Side-chain replacements in a nanobody against a DUF4325 domain-containing protein

The target, a DUF4325 domain-containing protein from Pseudomonadaceae: MKPQTTIDVGQDFSDMPFGRDEKDGDANGLKFRKEILLPALAEYDSVIIDLSNVLGCPSSFADEAFAGLVIYENFTKEEVLRRLSFVTEYQSIKNNIAKYISEAKPRAAN

The starting nanobody (VHH): EVQLVESGGGVVQPGGSLRLSCAASGFTLGDYGAYWYRQAAGIERELIAAIDTDGETQYVDSVKGRFTISRDNSENTMYLQMNSLRAEDTGLYYCARAIPIFGRKKRNPQDGISWGQGTLVTVSS

The site consists mostly of target loops, from M16 to D26 and around L55 and P58, plus the helical S59 and S60. The binder's CDR1 meets target K23 and D24, its CDR2 covers target F18 and reaches R20, D24 and both serines, and its framework L47 rests on target M16. Numbering runs sequentially along each chain and follows no antibody scheme. All structures and binding outcomes here are computed, not measured.

1. In the model, Y32V with Y59A renders the binder less sticky toward the target. Binder Y32 lies against target K23 beforehand, while Y59 has no stable partner. Valine may be too short to cover the lysine, but the mutant has no reliable pose and the two replacements cannot be judged separately. The starting design stays.

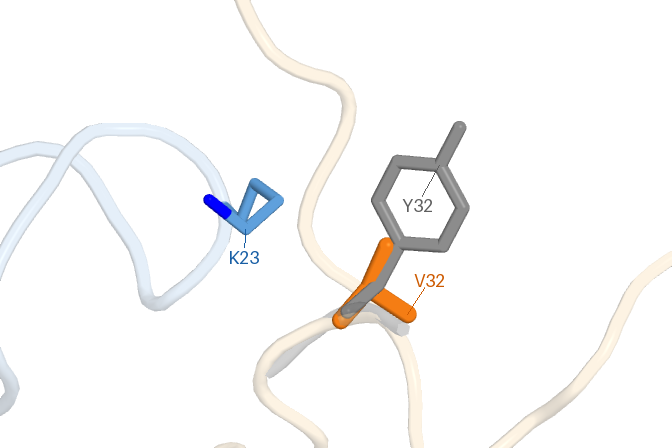
Y32V beside target K23, with the old side chain gray, the new one orange and the target blue. In every panel, a dashed line is a polar contact in that particular model; a bond that most other predictions lack is treated as absent in the text.

2. D31N likely makes the binder neither tighter nor looser than the start. Aspartate and asparagine both only graze target K23, suggesting that the negative charge at this CDR1 position contributes little. D31 stays.

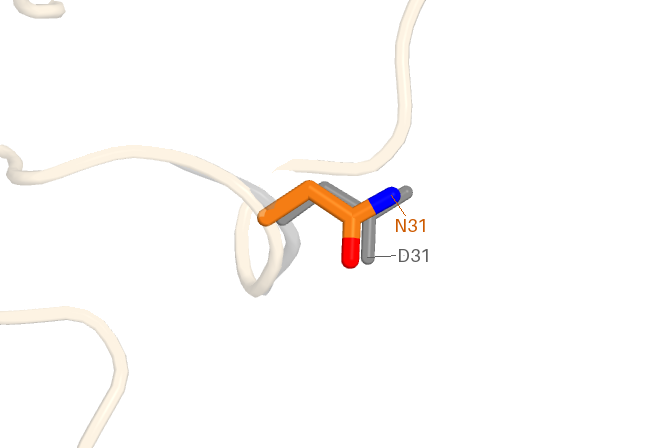
D31N, with no target residue near enough to draw.

3. For I101T, the predicted call is better. In CDR3, isoleucine has no consistent contact, whereas threonine makes a backbone hydrogen bond to target E22. A smaller, less greasy residue may let the loop settle against this charged stretch. This mutant becomes the best design so far.

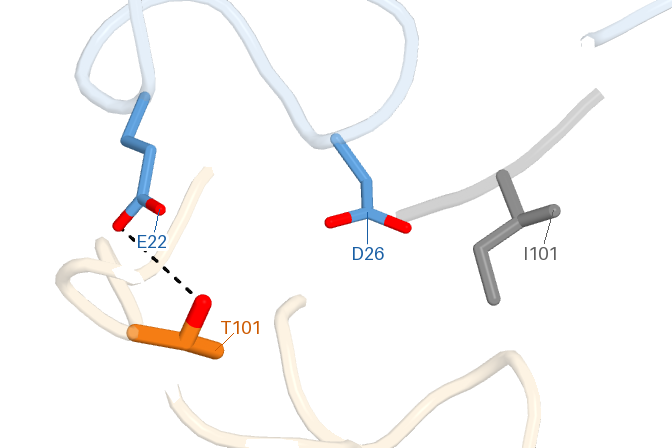
I101T near target E22 and D26, with the old binder laid onto the new pose.

4. The binder bearing T101G is predicted to stick about as well as the best design so far. The backbone bond to target E22 disappears, while binder Q58 gains packing against target L55. Since glycine does about as well as threonine, the previous gain may owe more to removing isoleucine than to adding a hydroxyl. T101 stays.

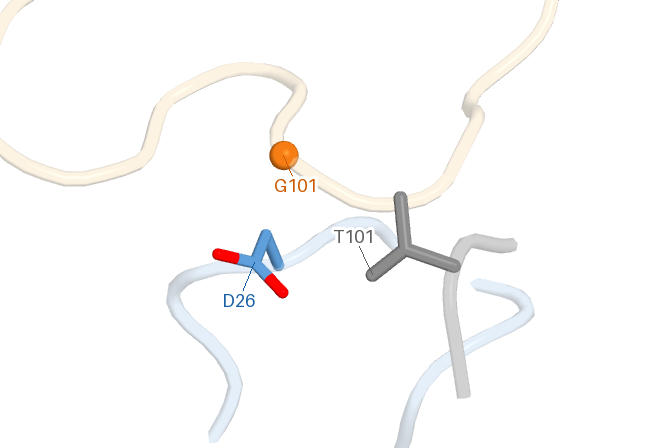
T101G near target D26, with the old binder laid onto the new pose.

5. Here the replacement is E56Y, and predicted binding is greatly diminished. The CDR2 glutamate hydrogen-bonds to target S59, and with tyrosine the binder cannot be placed with confidence. A bulky, uncharged ring plausibly suits this polar spot poorly. The mutant is dropped.

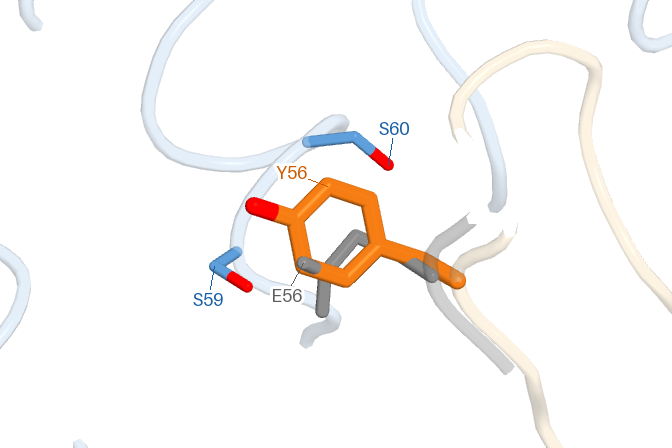
E56Y with target S59 and S60.

6. The E56D change seems to help predicted binding. Where glutamate bonds to target S59, aspartate bonds to the backbone of S59 and S60 and to the S60 side chain. Binder Q58 also gains a hydrogen bond to the target P17 backbone. One methylene shorter, aspartate probably holds the same charge at a better distance from the serines. D56 is carried forward with T101.

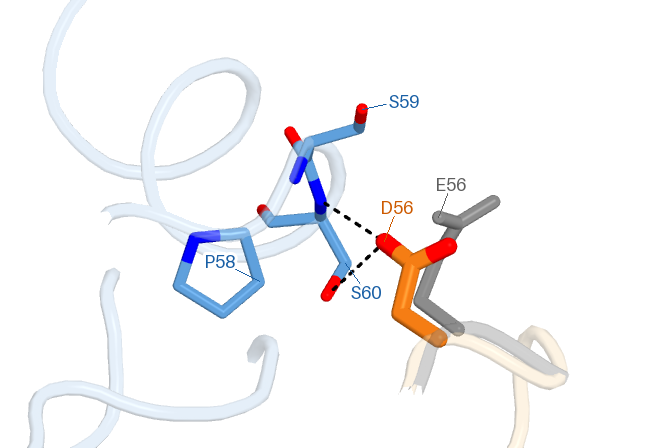
E56D with target P58, S59 and S60.

7. G33K with K106Y renders the modelled binder far less sticky. Beforehand, binder G33 shares a backbone-to-backbone hydrogen bond with target K23, and binder K106 forms a salt bridge with target D26. The mutant yields no trustworthy pose. Lysine could crowd the close backbone approach, and tyrosine cannot supply the positive charge, so either might be responsible. Neither is kept.

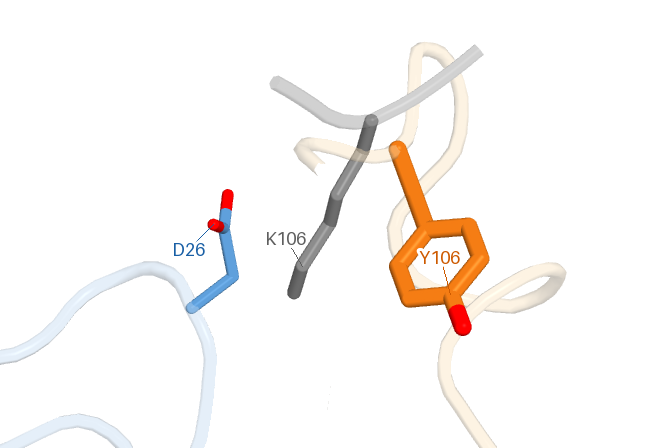
K106Y near target D26, with the mutant laid onto the earlier design's pose.

8. K106R with I113L likely makes a tighter binder than the best design so far. Arginine keeps the salt bridge to target D26, and position 113 has no lasting contact with either side chain. Binder Q58 picks up target L55 while giving up P58 and the P17 backbone. Arginine's broad guanidinium group may pair better with the carboxylate, but its share of the gain is not isolated. Both replacements are carried forward.

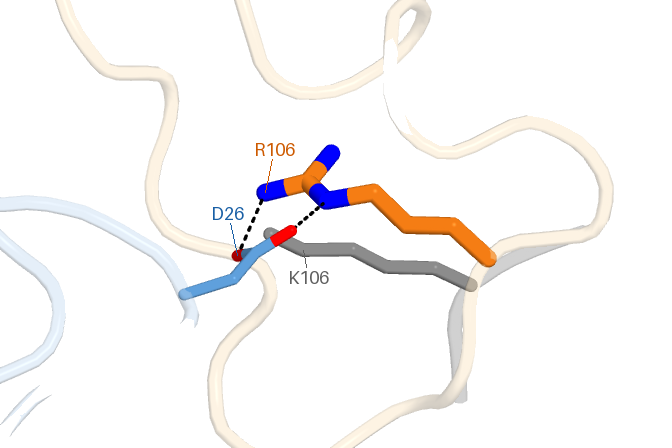
K106R with target D26.

9. For T101G on this updated design, the predicted call is no real difference. Threonine now bonds to target E22 through both backbone and side chain, and glycine retains the backbone bond. The hydroxyl again looks dispensable, though T101 stays.

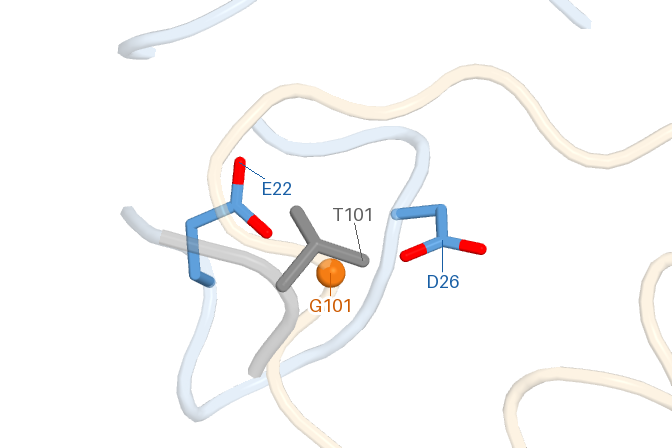
T101G with target E22 and D26.

10. The binder bearing I51Y and Y59P is expected to stick far worse than the best design so far. Position 51 only brushes target F18 before and after, while proline loses Y59's faint touch on target L55. Binder D54 comes away from target S60, and binder Q58 trades target L55 for P58. Either a larger ring or proline's constrained backbone could distort CDR2. Both are dropped.

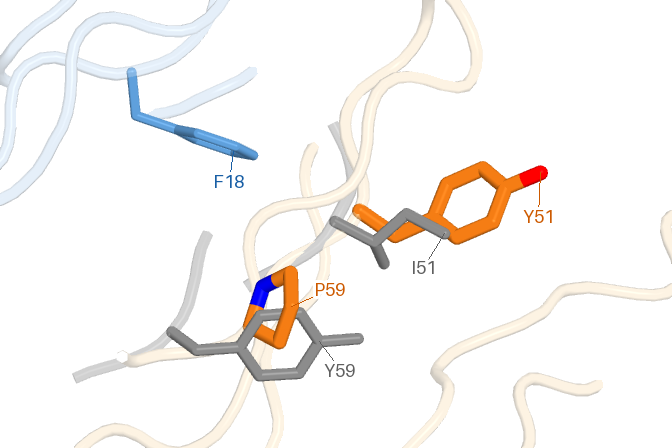
I51Y and Y59P with target F18.

11. Here D31Q and Y59D come together, and computed binding is essentially unaffected. Glutamine skims target K23 just as aspartate does, and position 59 loses its marginal contact with target L55. Both side chains appear peripheral, which suggests that losing the Y59 ring does not alone explain mutants 1 and 10. Neither replacement is adopted.

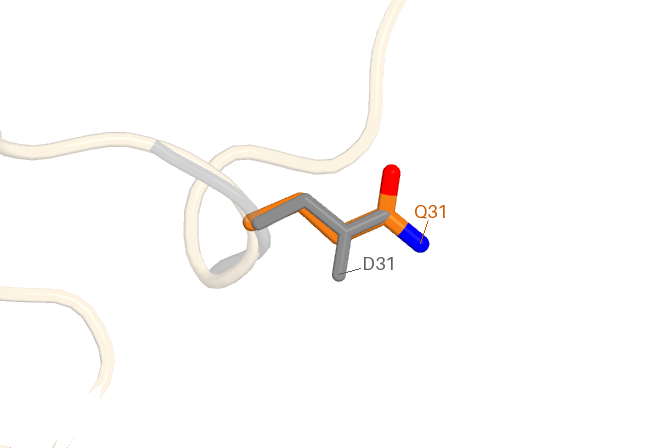
D31Q, with no target residue near enough to draw.

12. The D56F change seems to hurt in the prediction. Phenylalanine lies against target S59 and S60 but cannot reproduce aspartate's hydrogen bonds. Nearby packing also goes, between binder D52 and target G19 and between binder D54 and target R20 and S60. As with tyrosine, a ring looks like a poor substitute for a carboxylate here. D56 stays.

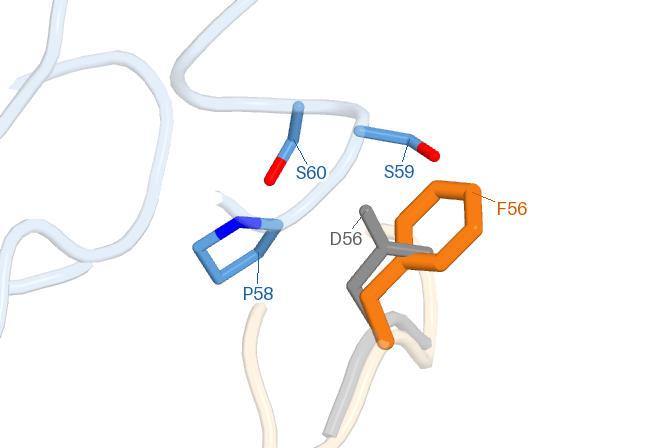
D56F with target P58, S59 and S60.

13. In the model, G33Y with T57Y renders the binder much less sticky. Binder G33 ordinarily bonds to the target K23 backbone, while T57 has only a glancing contact with target F18. No dependable pose emerges for the mutant. Together with mutant 7, this suggests there is little room at position 33, although both tests include a second replacement. The pair is dropped.

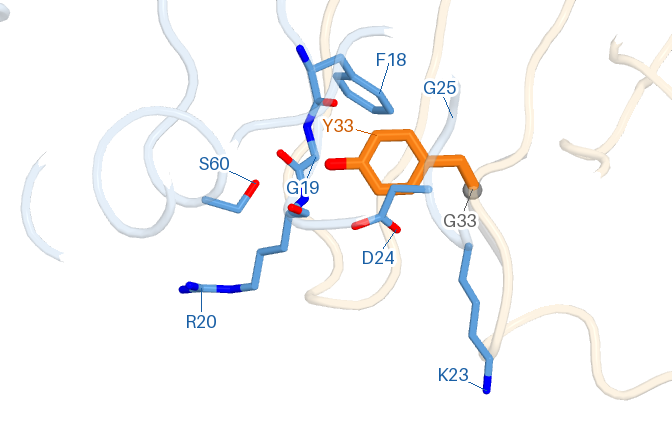
G33Y among target residues including F18, K23 and D24, with the mutant laid onto the earlier design's pose.

14. I51E likely makes a looser binder than the best design so far. Both side chains hardly reach target F18, so the contacts do not explain the loss. This position usually faces into a nanobody's own fold, where a charge could unsettle CDR2. I51 stays.

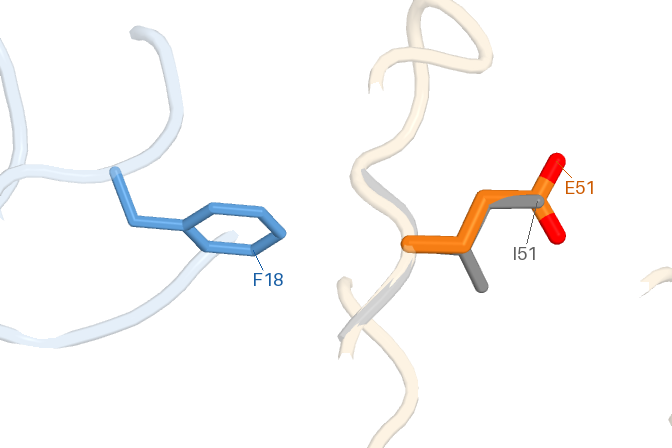
I51E with target F18.

15. For Q58I, the computed call is about the same. Isoleucine sits against target M16, F18 and L55, just as glutamine does. The patch is hydrophobic, but glutamine's methylenes may already cover it adequately. Q58 stays.

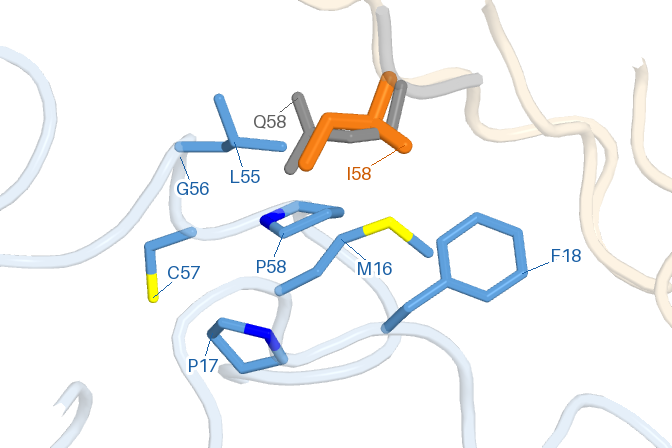
Q58I among target residues including M16, F18 and L55.

16. The binder bearing I51F is predicted to stick worse than the best design so far. The slight contact with target F18 is unchanged and again offers no explanation. Since phenylalanine is also hydrophobic, isoleucine's size and shape may matter for supporting the loop. The mutant is dropped.

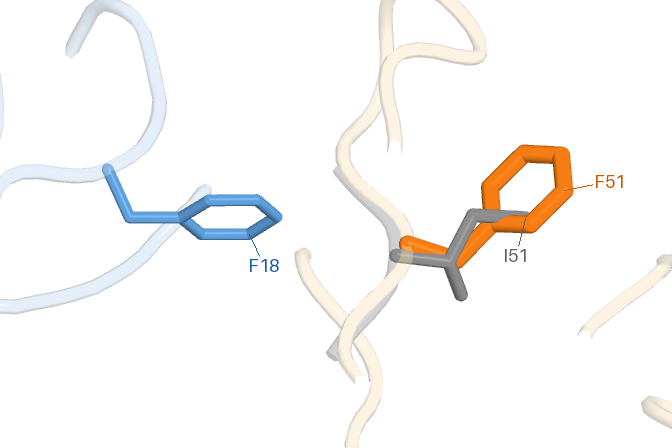
I51F with target F18.

17. Here Y35N is examined, and modelled binding is sharply diminished. Binder Y35 presses against target F18 and hydrogen-bonds to the target D24 backbone, whereas asparagine holds neither contact, probably for lack of reach. The losses extend into CDR3, where P100 leaves target K23 and T101 loses its bonds to target E22. The tyrosine may therefore help position that loop as well, and it stays.

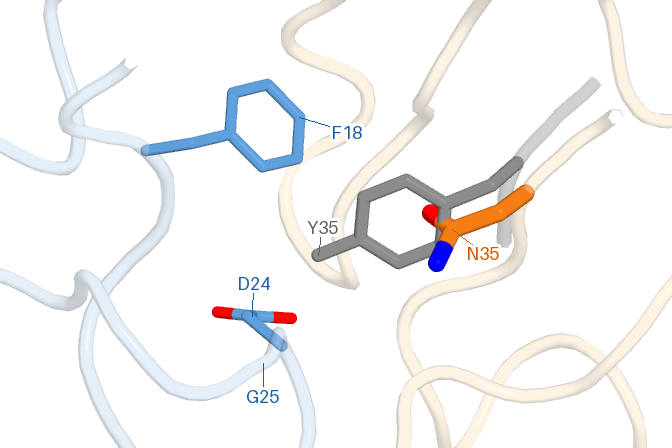
Y35N with target F18, D24 and G25.

18. The Q58L change seems to do next to nothing to predicted binding. Leucine keeps target F18 and L55 but loses M16. As with isoleucine, a more hydrophobic side chain brings no clear advantage, so Q58 stays.

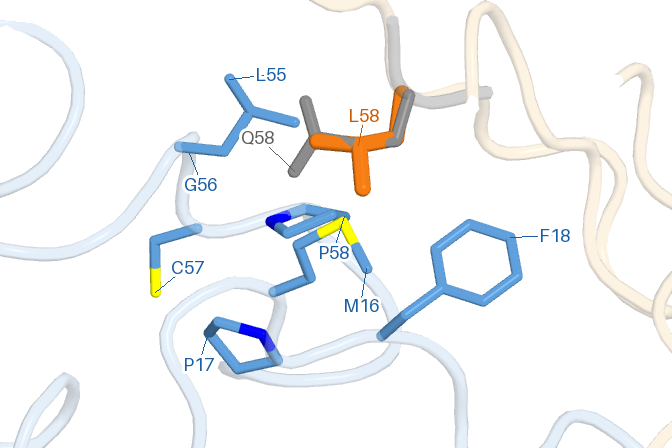
Q58L among target residues including M16, F18 and L55.

19. D31K with Y35N renders the modelled binder far less sticky. Position 31 still only grazes target K23, while N35 again lacks tyrosine's contacts and the same P100 and T101 interactions vanish. The pose shifts, and binder R106 gains a salt bridge to target D15 without rescuing the result. Y35N causes a large drop alone, so it is probably the main cause here. Neither replacement is kept.

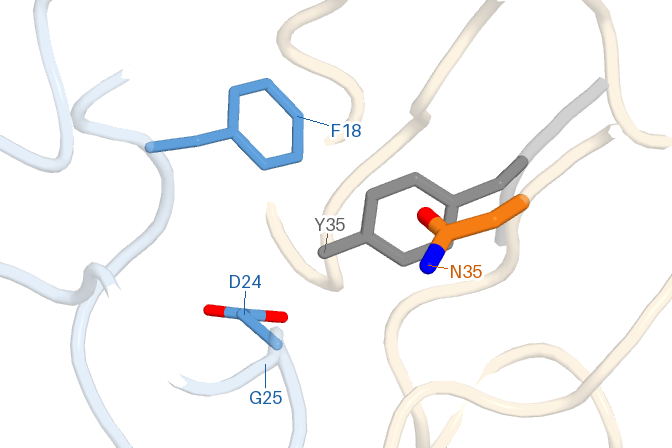
Y35N with target F18, D24 and G25.

The best design overall is mutant 8, which carries E56D, I101T, K106R and I113L. It has a confidently modelled interface and is predicted to bind far better than the start.

Its sequence: EVQLVESGGGVVQPGGSLRLSCAASGFTLGDYGAYWYRQAAGIERELIAAIDTDGDTQYVDSVKGRFTISRDNSENTMYLQMNSLRAEDTGLYYCARAIPTFGRKRRNPQDGLSWGQGTLVTVSS

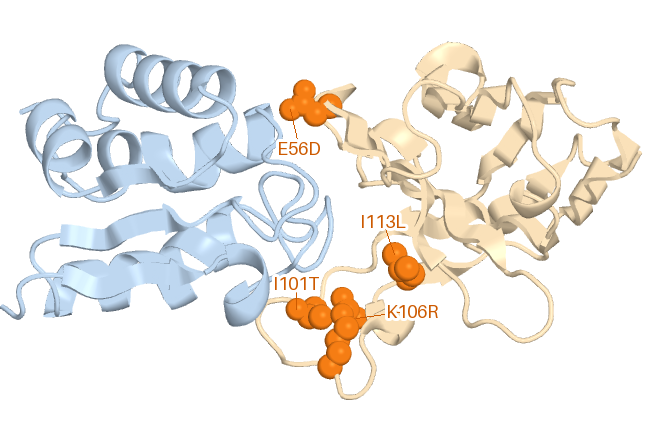
The final complex, with the target pale blue, the binder pale orange and side chains that differ from the start as orange spheres.

For this target, the predictions favor a binder that covers target F18 and surrounds it with well-placed polar contacts. The clearest preferences are tyrosine at binder position 35, spanning target F18 and the D24 backbone, and a short carboxylate at binder position 56, facing target S59 and S60. Binder D52, T53 and D54 add contacts around target R20, D24 and S60, though no mutant tests them.

In CDR3, the predictions favor threonine or glycine over isoleucine at 101, where the backbone of residues 101 to 103 meets target E22. A positive side chain at 106 complements target D26, with arginine's apparent advantage seen only alongside I113L. Binder position 31 looks tolerant, and 58 accepts glutamine, isoleucine or leucine.

The models argue against aromatic rings at 56, asparagine at 35, and charged or aromatic replacements for I51, despite its minimal contact with the target. Large residues in place of G33 and proline at 59 also look risky, although that evidence comes only from paired replacements.